The target is a STAS/SEC14 domain-containing protein from Xanthomonadaceae.

Target sequence: MEQKDYSIAFARLNGGLSATVRGERTLGNTVAYWERILEQIREQRPRWVYLCDLLSGDELAISEWRALVETMKGRGLEGLRIAHVKPNGMDHLEYCEIFAREAGIDARAFSDAGVADRWLRYGVDEESA

Starting minibinder sequence: EEEEEEEEEEEEELMEELELLDSPEAIAFLMRFYRVLVEELGVSRKEAARIALRAARQMLARQ

Predicted starting complex, target first:
């Protein structure tokens, strides 16, 4: 039995936006959940974004992440602290973080939810940049 | 020559599949994504269309 879906759940926390994504890591699912996050950002104008990424499977290719970030420029991500929390595991190179920084988007990858939360709230990067 | 025909076939298929998406925002996103791959990142039209088509199909399967 094949399952190609993903799910995303949103919550509002102290003026921030929290999102939890589960399912298969595919380019299509990644586009879909970022579109949902962008829509929420536009509607709610949160001070920060916490993305808990519980997707399974291989990370997207380098060119895919570069194109995704470039595609999302000017859509409201600028000026927000965006924590991309990956409890299922991080690669030794997190292309989403690298390309976001090049684009002027303050998005950072974390393996630990507590560290990410403290960064979003207080600006303290306990894991170092 | 044969590569050019494959590029045209994949681009045509991409456009057809994009039109089936329910969300105008998703269509616009994938169109820009495709253009970024080709125009800004130098990905071949064939490969860029393949990448975008894969994403479109994954999204369509969800609808």
């Amino acid at each position: 039995m094949e399952q190609k879906d993903y799910s995303i759940a949103f919550a509002r926390l102290n003026g921030g936006l929290s999102a939890t994504v589960r399912g298969e890591r595919t380019l299509g699912n990644t586009v879909a959940y970022w579109e949902r996050i962008l829509e929420q950002i536009r509607e709610q104008r949160p001070r920060w974004v916490y993305l808990c990424d519980l997707l399974s499977g291989d990370e997207l290719a380098i060119s895919e992440w570069r194109a995704l970030v470039e595609t999302m420029k000017g859509r409201g991500l600028e000026g927000l602290r965006i924590a991309h929390v990956k409890p299922n595991g991080m690669d030794h190179l997190e292309y989403c973080e690298i390309f976001a920084r090049e684009a002027g988007i303050d998005a950072r990858a974390f393996s630990d939810a507590g560290v990410a939360d403290r960064w979003l709230r207080y600006g303290v990067d306990e894991e170092s940049a | 020559e044969e590569e050019e025909e494959e590029e045209e076939e994949e681009e045509e298929e991409l456009m057809e599949e994009l039109e089936l998406l329910d969300s105008p925002e998703a269509i616009a996103f994938l169109m820009r994504f495709y253009r970024v791959l080709v125009e800004e990142l130098g990905v071949s039209r064939k490969e860029a269309a393949r990448i975008a088509l894969r994403a479109a199909r994954q999204m369509l399967a969800r609808q």

All structures and effects on binding described here are computed predictions, not laboratory measurements.

## Variant 1: F33Y and A55L

The binder's F33, in helix 2, rests against the target's L27, A67 and L68, while A55, in helix 3, also meets L27. With F33Y and A55L, predicted affinity falls sharply. The model finds no reliable placement for the binder. Either swap could crowd the area around L27, but the pair cannot show which matters.

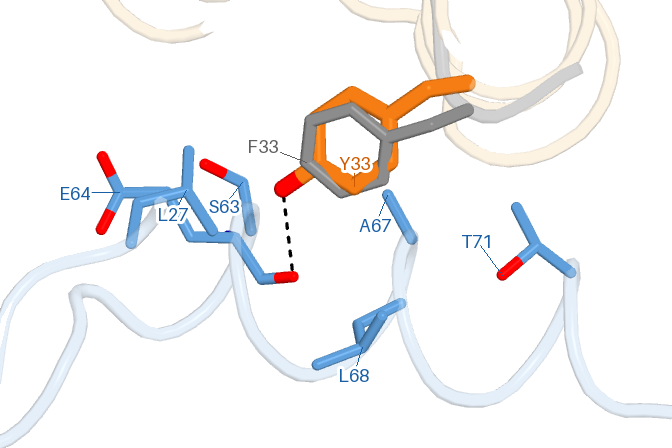
F33Y near target L27, A67 and L68, with the old side chain gray, the new one orange and target residues blue. Only one of the repeated predictions is pictured each time, with dashes for its possible hydrogen bonds; the text goes by what most predictions agree on, which may be fewer bonds.

## Variant 2: F29M and F33M

F29M replaces a helix 2 ring that touches the target's V31, E35, L68, T71 and M72, and F33M replaces the ring one turn along. The modelled interaction is greatly weakened, with no dependable pose. Methionine is hydrophobic too, but two flexible chains may poorly mimic two flat rings.

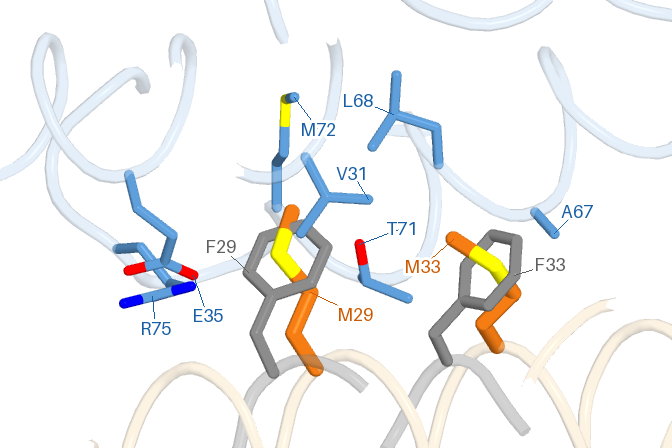
F29M and F33M near target V31, E35, A67, L68, T71 and M72.

## Variant 3: F33Y

F33Y alone adds a hydroxyl to the ring lying against the target's L27, A67 and L68. This variant is predicted to bind far less tightly than the running best, and its placement is uncertain. The nonpolar patch probably offers neither room nor a hydrogen-bond partner for the hydroxyl.

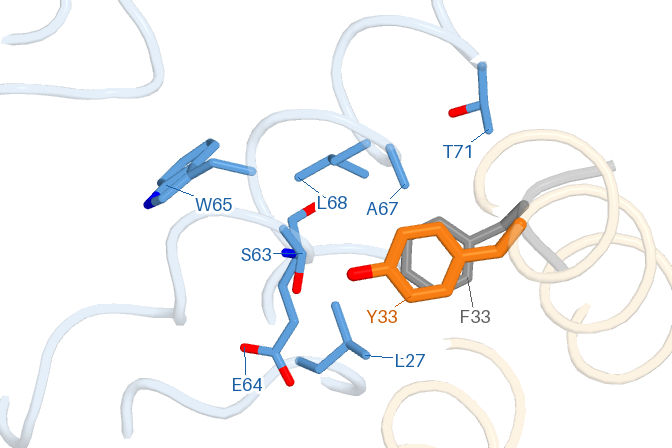
F33Y among target L27, E64, A67 and L68.

## Variant 4: A55Y

A55Y puts a large ring where a single methyl group meets the target's L27. The short version: likely much worse binding. No convincing complex emerges, suggesting that helix 3 lies too close to the target here to admit tyrosine.

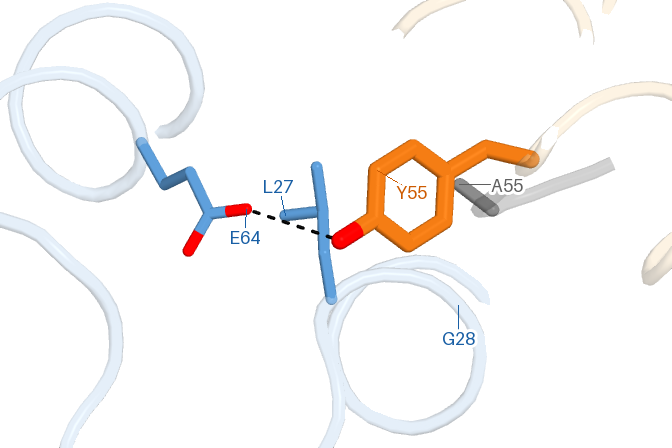
A55Y beside target L27, G28 and E64.

## Variant 5: F29M

The binder is modified through F29M alone, at the ring that spans the target's V31, E35, L68, T71 and M72. Its predicted affinity drops steeply, and the model cannot settle on a pose. The broad face of phenylalanine seems to bridge these two target helices in a way a slim chain cannot.

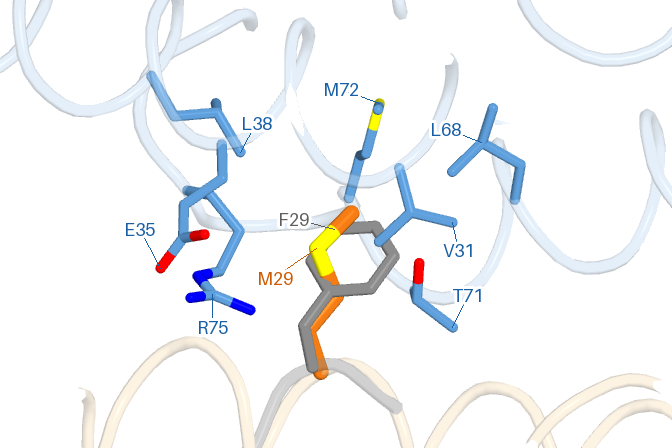
F29M among target V31, E35, L68, T71 and M72.

## Variant 6: R32E

R32E reverses the charge of a helix 2 residue that leans on the target's T71 and hydrogen-bonds to the backbone of E70 and T71. The modelled interaction is about as strong as before. E32 loses the hydrogen bonds but still touches T71, so those bonds appear dispensable. The starting design remains the running best.

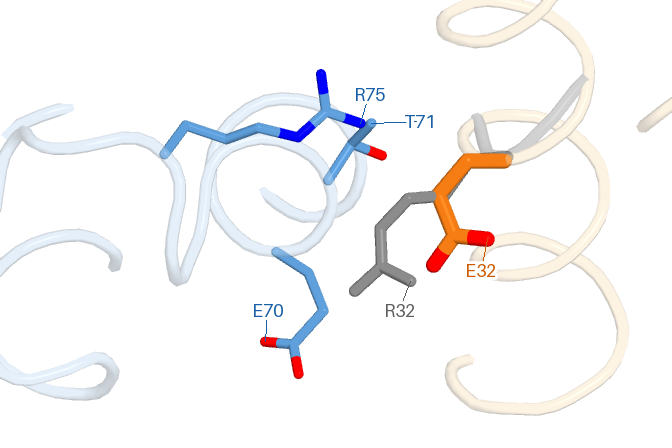
R32E near target E70, T71 and R75.

## Variant 7: E25L

E25L replaces a helix 2 glutamate that only grazes the target's E35. The variant is expected to bind less tightly than the running best. L25 now touches the target's E39, and a greasy side chain is probably a poor match for this acidic edge.

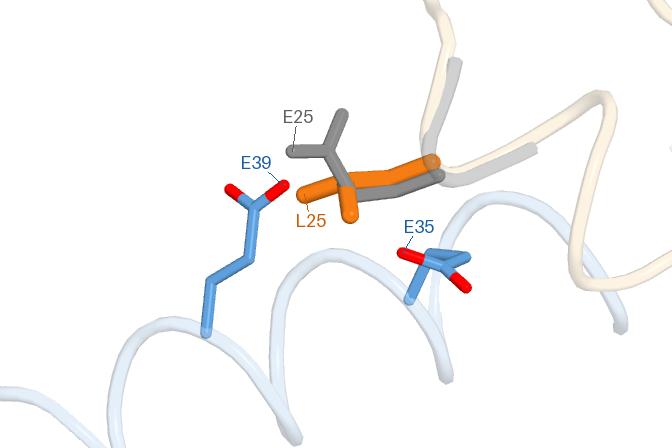
E25L near target E35 and E39.

## Variant 8: L30Y and R54Y

L30Y enlarges a helix 2 leucine that contacts the target's V31, and R54Y replaces a helix 3 arginine that forms a salt bridge with the target's E64. Much worse binding is the likely result, with no trustworthy pose. Crowding at V31, loss of the charge pair, or both could be responsible.

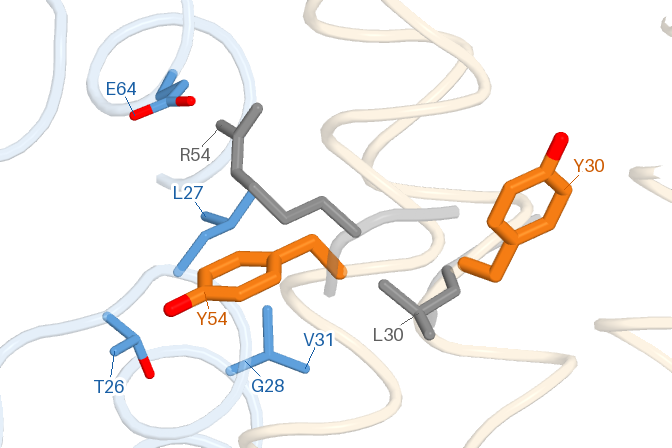
L30Y and R54Y, laid onto the earlier design's pose, near target L27, V31 and E64.

## Variant 9: L41K and A55G

L41K puts a charge on a helix 2 position that lies against the target's R66 and A67, while A55G removes the methyl that meets L27. Computed affinity falls heavily, and the binder has no clear placement. Lysine may be repelled by R66, and glycine may loosen helix 3, but neither effect is isolated.

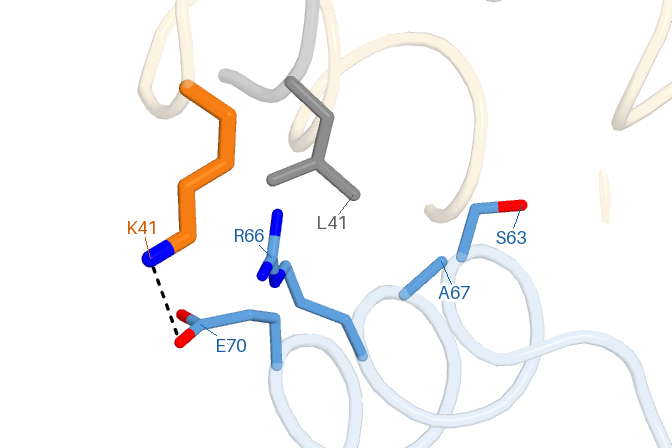
L41K near target S63, R66, A67 and E70.

## Variant 10: F33M

F33M alone trades the ring that touches the target's L27, A67 and L68 for a flexible chain. The predicted interaction is weakened, though a pose survives. M33 touches A67 and T71 but no longer L27 or L68. The binder's R32 also loses its hydrogen bond to E70, and its V36 loses contact with A67. Together with F33Y, this suggests the site needs both the shape and the nonpolar character of phenylalanine.

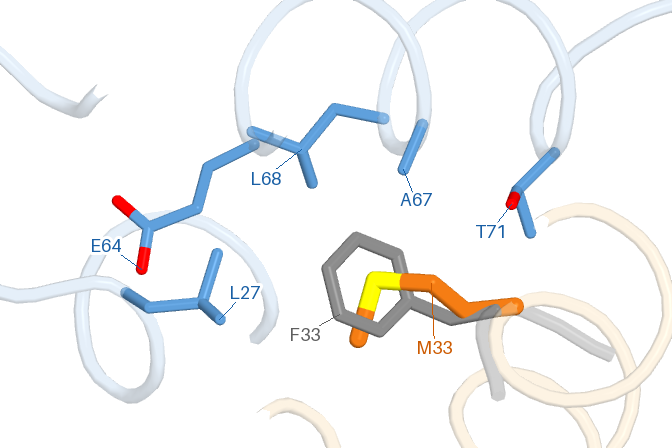
F33M near target L27, A67, L68 and T71.

## Variant 11: R32N and A55F

R32N shortens the side chain that reaches the backbone of the target's E70 and T71, and A55F enlarges the alanine facing L27. This variant is predicted to bind far more weakly than the running best, with no credible pose. Since R32E is tolerated and A55Y is not, bulk at position 55 is the likelier cause.

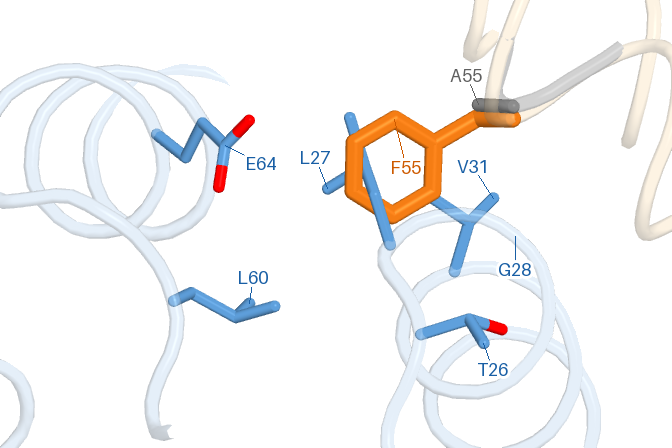
A55F, laid onto the earlier design's pose, near target L27, G28, V31 and E64.

## Variant 12: V36I and R62N

V36I enlarges a helix 2 valine that meets the target's A67 and E70, while R62N shortens a helix 3 arginine that rests on the target's Y6. In brief, binding is likely much worse, and the model cannot place the binder reliably. Isoleucine may crowd the site or asparagine may fall short of Y6, but the two cannot be separated.

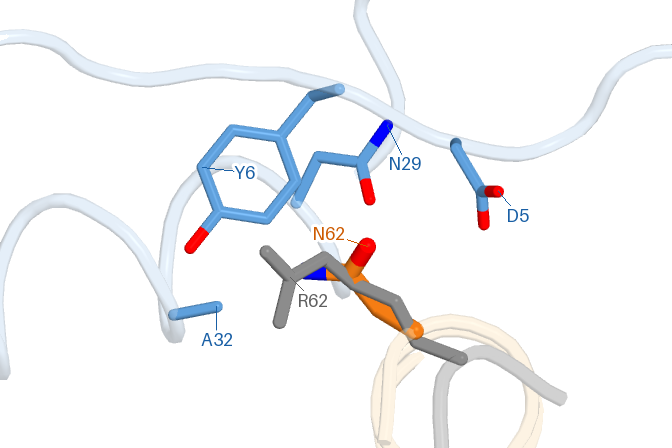
R62N, laid onto the earlier design's pose, near target Y6, N29 and A32.

## Variant 13: F29M and R32Y

F29M again removes the ring spanning the target's V31, L68 and M72, now alongside R32Y at the arginine over T71. Predicted affinity plunges, leaving no dependable pose. F29M does this by itself, so little can be learned about tyrosine at position 32.

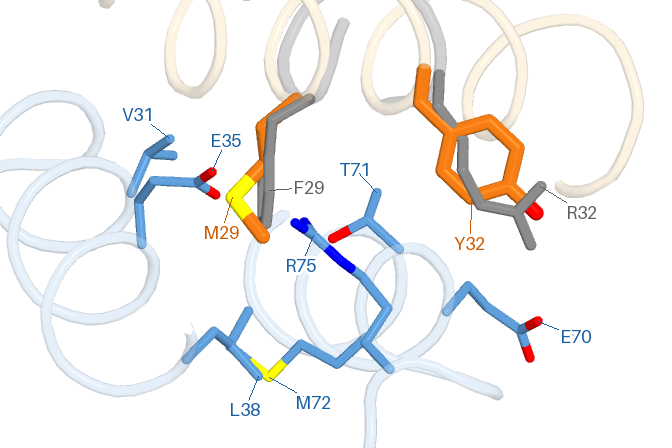
F29M and R32Y near target V31, E35, E70, T71 and M72.

## Variant 14: E25W and L30Y

E25W places a large ring where glutamate brushes the target's E35, and L30Y alters the contact with V31. The modelled interaction is severely weakened, and the placement is uncertain. Both variants containing L30Y fare badly, which hints at limited space by V31, though tryptophan could also suit the acidic edge poorly.

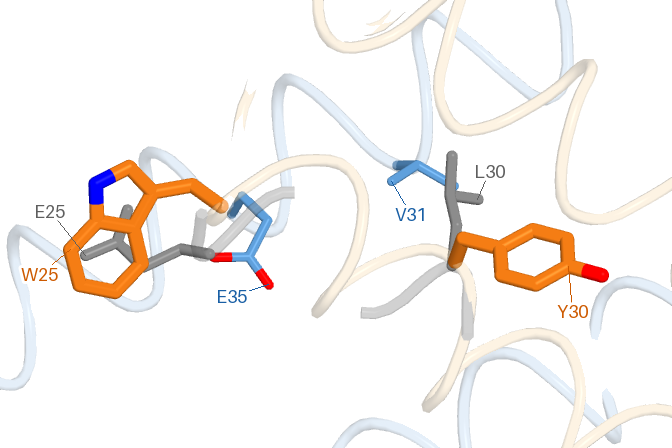
E25W and L30Y, laid onto the earlier design's pose, near target V31 and E35.

## Variant 15: F29Y and L41I

F29Y adds a hydroxyl to the ring nestled among the target's V31, L68 and M72, while L41I reshapes the side chain against R66 and A67. The variant is expected to bind far less tightly than the running best, and no firm pose results. A buried hydroxyl is a plausible cause, but isoleucine's different branching may contribute.

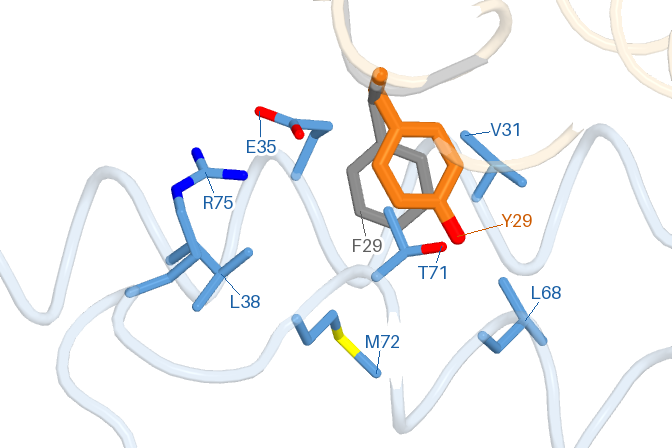
F29Y, laid onto the earlier design's pose, among target V31, E35, L68, T71 and M72.

## Variant 16: A28S and L37M

Both swaps lie in helix 2: A28S changes a residue with no persistent target contact, and L37M changes one that touches the target's S63 and A67. The short version: likely better binding. S28 still makes no lasting contact, M37 touches only A67, and the binder's R32 loses its hydrogen bond to E70. These contacts do not explain the gain, and neither swap can be credited alone. Both carry forward into the new running best.

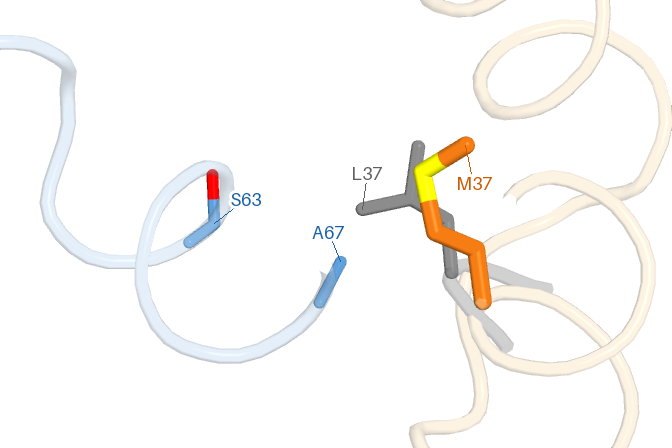
L37M beside target S63 and A67.

## Variant 17: E25G

In the running best, the binder's E25 lies against the target's E35, and E25G removes that side chain. Predicted affinity rises, and the swap is kept. G25 hardly reaches E35, while the binder's R62 gains a hydrogen bond to the target's N29. Relief of repulsion between glutamates may help, but E25L also removes the charge and fares worse, so small size or backbone flexibility probably matters too.

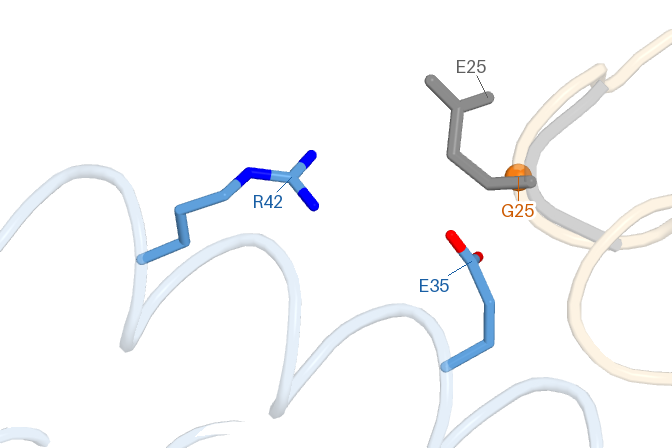
E25G near target E35 and R42.

## The overall best design

The best design carries E25G, A28S and L37M. It has a confidently modelled interface and is predicted to bind far better than the starting design.

Final sequence: EEEEEEEEEEEEELMEELELLDSPGAISFLMRFYRVMVEELGVSRKEAARIALRAARQMLARQ

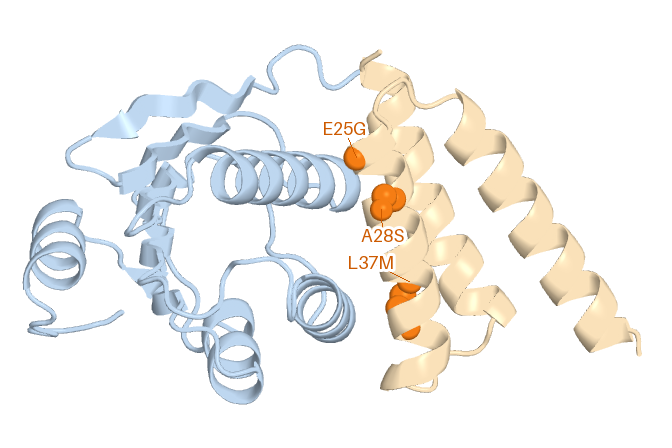
The final complex, with the target pale blue, the binder pale orange and side chains that differ from the start as orange spheres.

## What this target wants

The predictions favor two phenylalanines at the center of binder helix 2. F29 spans the target's V31, E35, L38, L68, T71 and M72, while F33 covers L27, A67, L68 and T71. Methionine alone at either position, or tyrosine at 33, lowers predicted affinity. Around them, the binder's L30 meets V31, V36 meets E70, M37 meets A67, and L41 meets R66 and A67. The best design keeps these nonpolar, although they are varied only in pairs.

On helix 3, the predictions favor alanine at 55, against the target's L27, and argue against a large ring there. The best design also retains R54 for its salt bridge to E64, Q58 for its hydrogen bond to the G28 backbone, M59 against G28, V31 and A32, and R62 against Y6 and N29. None of those four is tested individually.

The edges appear to offer more freedom. Binder position 32 tolerates charge reversal, and position 25, facing acidic target residues, does best with glycine rather than glutamate or a bulky hydrophobe. Overall, the predictions favor preserving the aromatic center, avoiding extra bulk near the target's L27, and making modest changes around the rim.